An arginine on a helix of the target, flanked by positive charges and exposed hydrophobic side chains, faces two glutamates of the starting antibody Fv. The target is the H15 domain of histone H1.5 from Caenorhabditis elegans.

Target sequence: AHPPFINMITEAVSNLKDRKGSSRVAIFKFITAKYTLGDQVNKTNAHLRSALKKGVVSKVLVQTNGIGANGRFRLAV

Starting design: VH: QVQLVQSGAEVKKPGSSVKVSCKASGYTFTTPEIEWVRQAPGQGLEWMGIINTVTGRTDYNQRFKGRVTITADESTSTAYMELSSLRSEDTAVYYCAREGFIGDDTTELWGQGTLVTVSS VL: DIVMTQTPLSLSVTPGQPASISCRSSQSVLLGNIFNELHWYLQKPGQSPQLLIYENSNRASGVPDRFSGSGSGTDFTLKISRVEAEDVGVYYCMQVLQFPYTFGQGTKLEIK

All structures and binding outcomes here are computed, not measured. Numbering is sequential along each chain. Binder residues are marked heavy or light, and unmarked residues are the target's. Each step modifies the reference, the best design so far.

## Step 1: CDR-H2

Q: Does heavy T to N at position 55 strengthen binding?

A: No; predicted binding matches the reference, which stays. Both small polar side chains graze Q63, and asparagine adds only a faint touch on G66.

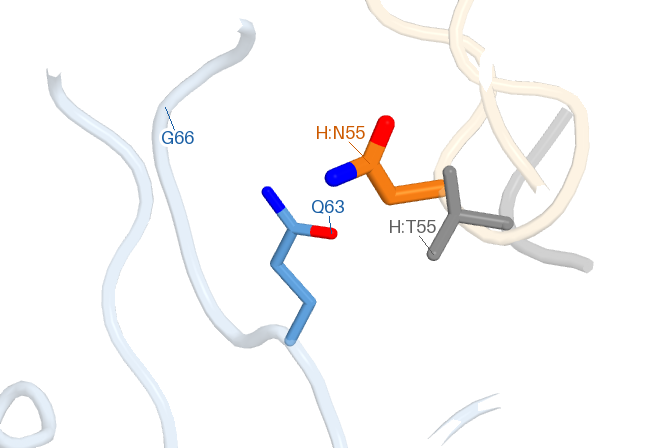
Heavy T to N at position 55, with the old side chain gray, the new one orange, and target residues Q63 and G66 blue. These views use one predicted model apiece and draw its polar contacts as dashes; only those that persist from model to model count as bonds in the text.

## Step 2: CDR-L1

Q: How does light H to W at position 39 alter the interaction?

A: The predicted interaction is enhanced, and this variant becomes the reference. Histidine hardly reaches R49, whereas tryptophan rests against it. The larger ring probably gives the arginine a broader surface to lie on.

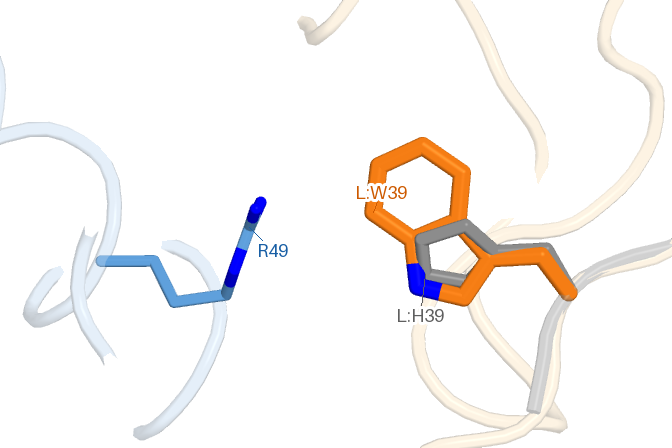
Light H to W at position 39, beside R49.

## Step 3: Both chains

Q: Does binding rise with heavy G to L at position 100, plus light W to H at 39, N to V at 56 and V to I at 96?

A: It doesn't; predicted binding is flat, and the reference stays. Light H39 loses the R49 packing, and light I96 lacks valine's backbone hydrogen bond to N70. Light V56 brushes N42, while heavy L100 makes no lasting contact. The other substitutions may offset the missing tryptophan.

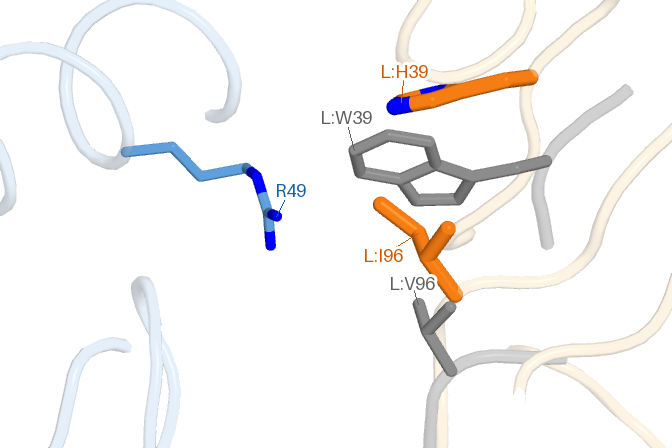
Light V to I at position 96 and W to H at 39, near R49.

## Step 4: Heavy loops and CDR-L3

Q: Is affinity lost with heavy T to S at position 31, T to N at 55 and G to L at 100, plus light V to I at 96?

A: No, predicted affinity rises, and all four are carried forward. Heavy S31 touches K53 more lightly than threonine does, while heavy P32 settles against K53 and V56, and heavy V54 against V56. Light I96 keeps the backbone bond to N70, though heavy D104 loses its K54 salt bridge. Better hydrophobic packing may explain the gain, but no single substitution can be credited.

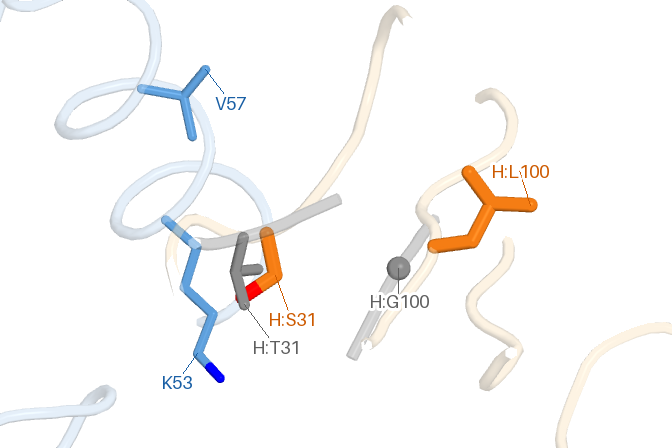
Heavy T to S at position 31 and G to L at 100, with K53 and V57.

## Step 5: Heavy loops and CDR-L1

Q: How does a variant rank with heavy S to T at position 31, T to S at 53 and E to D at 108, plus light I to L at 34?

A: Below the reference in predicted binding, so it is dropped. Light L34 still meets F28 and K29, and the altered heavy positions have little or no target contact. Elsewhere, light W39 leaves R49, light E55 loses its R24 salt bridge, and light N58 its N42 hydrogen bond, suggesting an indirect cost.

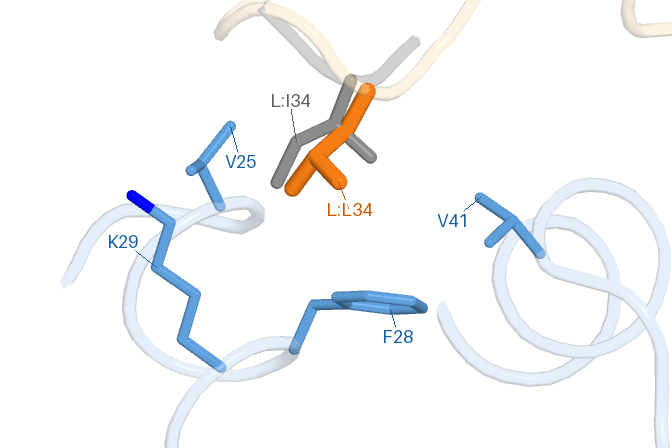
Light I to L at position 34, with V25, F28, K29 and V41.

## Step 6: CDR-H1

Q: Do heavy S to V at position 31 and P to Y at 32 strengthen binding?

A: No, predicted binding weakens greatly, and the reference stays. In the reference, heavy P32 nestles against K53, V56 and V57. The variant cannot be placed reliably, so its contacts are unknown. Replacing a compact, rigid proline with tyrosine could crowd this patch or reshape the loop, though the valine may contribute.

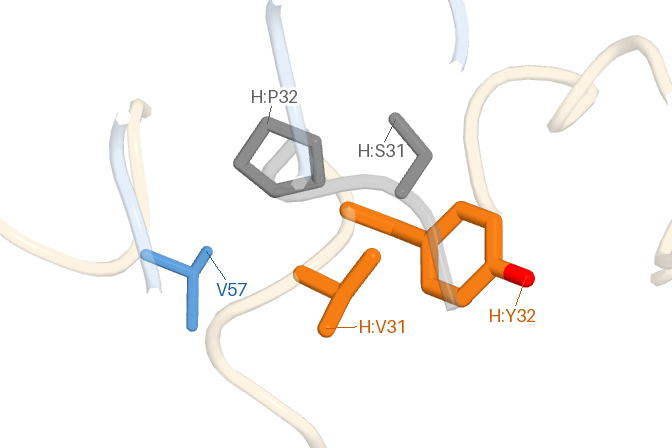
Heavy P to Y at position 32 and S to V at 31 near V57, with the old binder overlaid on the new pose.

## Step 7: CDR-L1

Q: How does light W to H at position 39, on its own, alter the interaction?

A: The predicted interaction is diminished, so tryptophan stays. Packing against R49 fades to a slight touch, and light I96 loses its backbone bond to N70. This mirrors step 2 and supports a benefit from the larger ring.

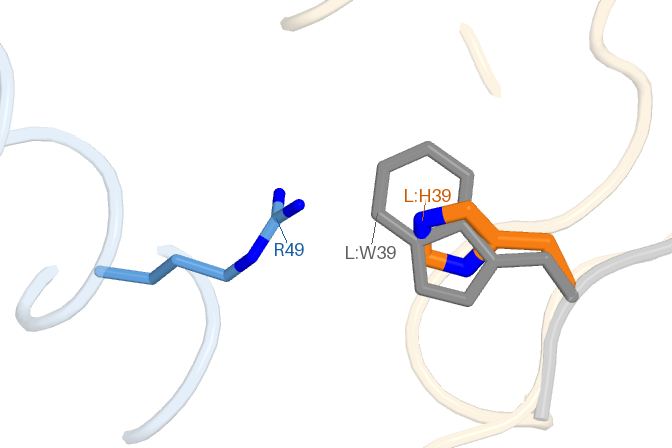
Light W to H at position 39, beside R49.

## Step 8: CDR-H2 and CDR-L2

Q: Do heavy N to S at position 52 and light N to V at 56 raise binding?

A: They do, slightly, in the prediction, and both join the reference. Heavy S52 has less contact with I67 than asparagine does, and light V56 only skims N42. Light E55 gains packing against A46, but heavy P32 leaves K53 and V56, and heavy E99 loses its R49 salt bridge. These contacts do not readily explain the gain.

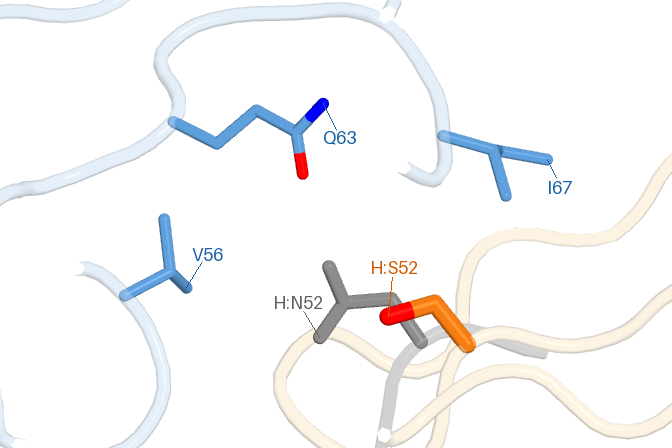
Heavy N to S at position 52, with the target's V56, Q63 and I67.

## Step 9: CDR-L1

Q: Is affinity lost with light N to Q at position 36 and W to H at 39?

A: No, predicted affinity is preserved; the reference is unchanged. Light Q36 brushes N42 as well as N45. Light W39 only grazes R49 in this reference, so histidine, which makes no stable contact, may have less to lose. Alternatively, the glutamine may compensate.

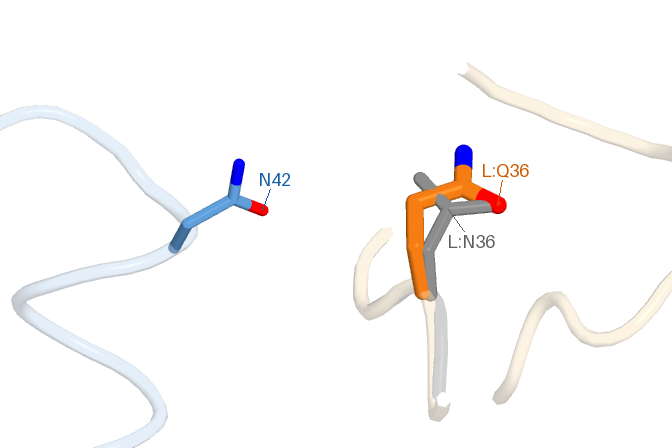
Light N to Q at position 36, near N42.

## Step 10: CDR-H2

Q: How does a variant rank with heavy R to Y at position 57 and T to I at 58?

A: Slightly below the reference in predicted binding, so it is set aside. Heavy R57 hydrogen-bonds to the backbone of Q63, T64 and G66. Tyrosine, with just one side-chain donor, lies against N65 and G66 without those bonds, a plausible cost. Heavy I58 also loses threonine's faint contact with I67.

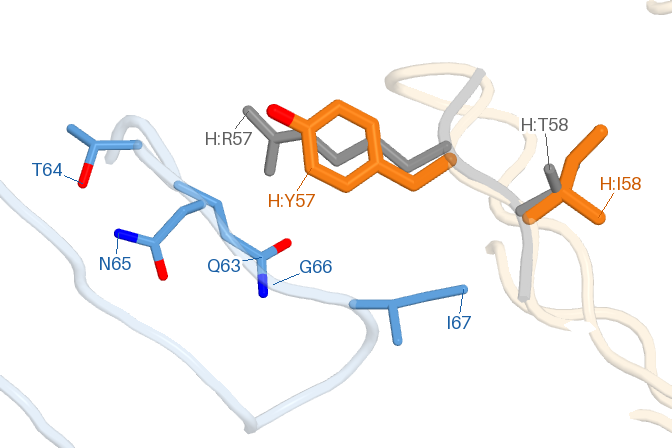
Heavy R to Y at position 57 and T to I at 58, along Q63 through I67.

## Step 11: CDR-H3 and light loops

Q: Is binding stronger with heavy D to S at position 104, plus light L to I at 31, W to R at 39 and N to Y at 58?

A: No, predicted binding is far weaker, and none is kept. Light R39 puts a positive charge close to R49, making repulsion a likely but unproven cause. Light I31 retains V25, light Y58 hydrogen-bonds to Q40 instead of N42, and heavy S104 loses a faint H47 contact. Light F35 also comes away from R24 and V25.

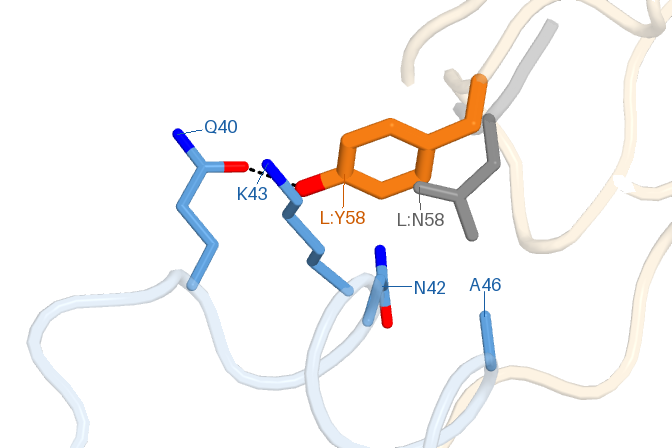
Light N to Y at position 58, with Q40, N42, K43 and A46.

## Step 12: CDR-H1

Q: How does heavy E to T at position 33 alter the interaction?

A: It leaves the predicted interaction about the same, and the reference stands. Threonine gives up a salt bridge to K53 and a hydrogen bond to the G68 backbone. Heavy P32 and heavy E99 gain packing against K53, perhaps making up the difference.

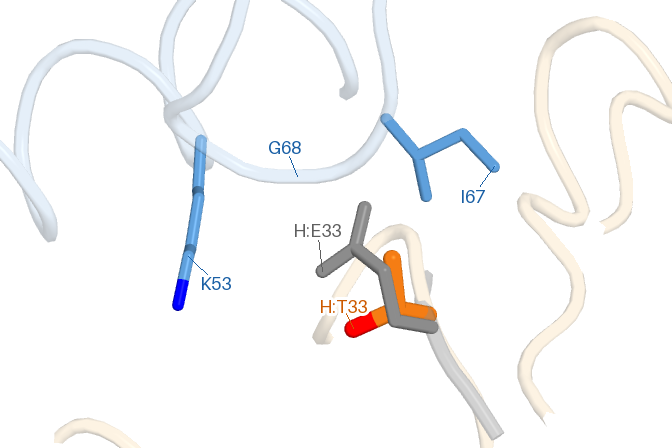
Heavy E to T at position 33, with K53, I67 and G68.

## Step 13: CDR-H3 and CDR-L2

Q: Do heavy F to T at position 101 and light V to T at 56 raise binding?

A: They don't; predicted binding is flat, and neither is kept. Heavy F101 lies across S50, K53 and K54, while threonine merely skims S50 and K54. Light T56 grazes N42 as valine does. New contacts, including a hydrogen bond from light Y101 to N70, may offset the lost ring.

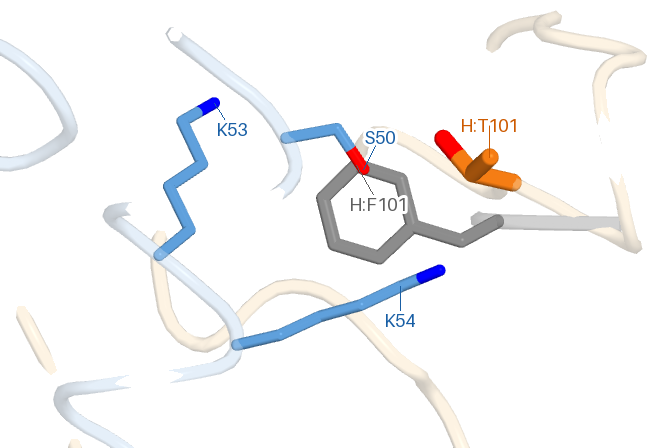
Heavy F to T at position 101, with S50, K53 and K54.

## Step 14: Light loops

Q: Is affinity lost with light L to Y at position 31, F to M at 35, S to E at 57 and I to Y at 96?

A: Yes, predicted affinity falls, and the reference stays. Light M35 keeps R24, F28 and N45 but loses the phenylalanine's hydrophobic partners V25, V41 and L48. The other three positions keep or extend their contacts. Poorer filling of this patch by flexible methionine is therefore a reasonable guess, though it is not tested alone.

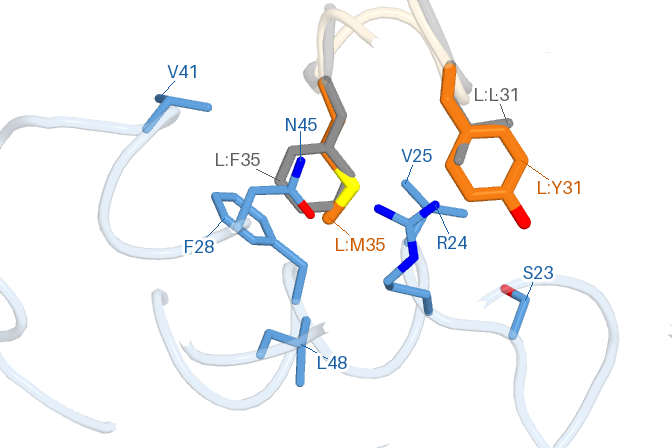
Light F to M at position 35 and L to Y at 31, with R24, V25, F28, V41, N45 and L48.

## Step 15: CDR-H3

Q: How does the variant with heavy E to Y at position 108 rank?

A: Level with the reference in predicted binding, and it is not adopted. Neither side chain stays in contact with the target, which probably explains why the change in charge and size matters little.

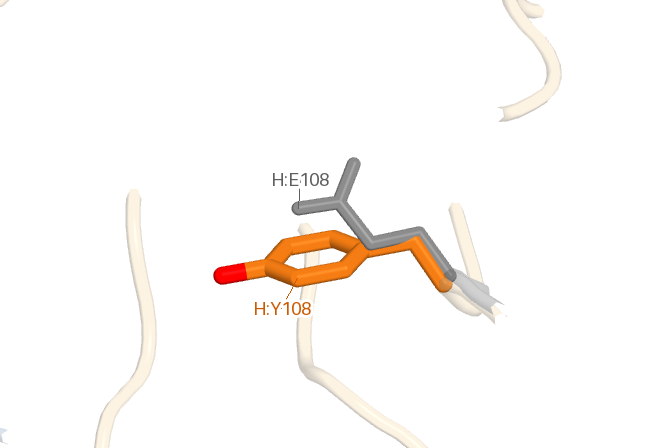
Heavy E to Y at position 108, with no target residue close enough to draw.

## Step 16: CDR-L1

Q: Does light I to F at position 34 strengthen binding?

A: No; predicted binding matches the reference, which is retained. Both side chains rest on F28 and K29, and the ring also reaches V25. Isoleucine seems to cover this surface well enough.

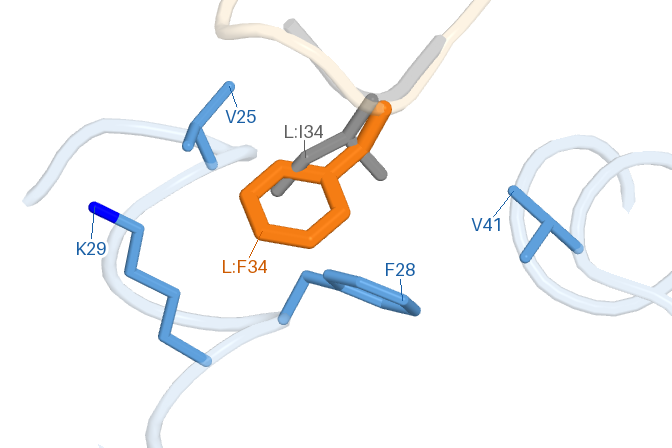
Light I to F at position 34, with V25, F28, K29 and V41.

## What this target wants

The best design is the reference from step 8, predicted to bind far better than the start, with a confidently modelled interface. It carries heavy S31, S52, N55 and L100, and light W39, V56 and I96.

Final design: VH: QVQLVQSGAEVKKPGSSVKVSCKASGYTFTSPEIEWVRQAPGQGLEWMGIISTVNGRTDYNQRFKGRVTITADESTSTAYMELSSLRSEDTAVYYCARELFIGDDTTELWGQGTLVTVSS VL: DIVMTQTPLSLSVTPGQPASISCRSSQSVLLGNIFNELWWYLQKPGQSPQLLIYEVSNRASGVPDRFSGSGSGTDFTLKISRVEAEDVGVYYCMQILQFPYTFGQGTKLEIK

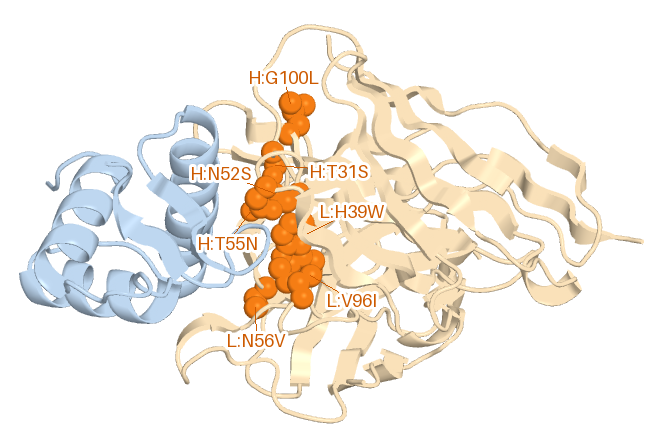
The final complex, with the target pale blue, the binder pale orange, and side chains that differ from the start as orange spheres.

The predictions favor acidic partners for the target's arginines: light E37 pairs with R24 and R49, and light E55 with R49. Nearby, light W39 outperforms histidine as a single substitution, though some combinations erase the difference. Aromatic light F35, flanked by hydrophobic light L31 and I34, appears to suit the patch around V25 and F28.

On the heavy side, they favor compact heavy P32 against V57 and a multiple hydrogen-bond donor, heavy R57, along the backbone from Q63 to G66. Heavy I50 and light F99 cover I67, although neither is varied. Heavy positions 33, 101 and 108 tolerate the substitutions in steps 12, 13 and 15.

The predictions argue against positive charge beside R49, added bulk at heavy 31 and 32, loss of the light F35 ring and, more mildly, loss of heavy R57. Each of these cautions is inferred from substitutions made in combination.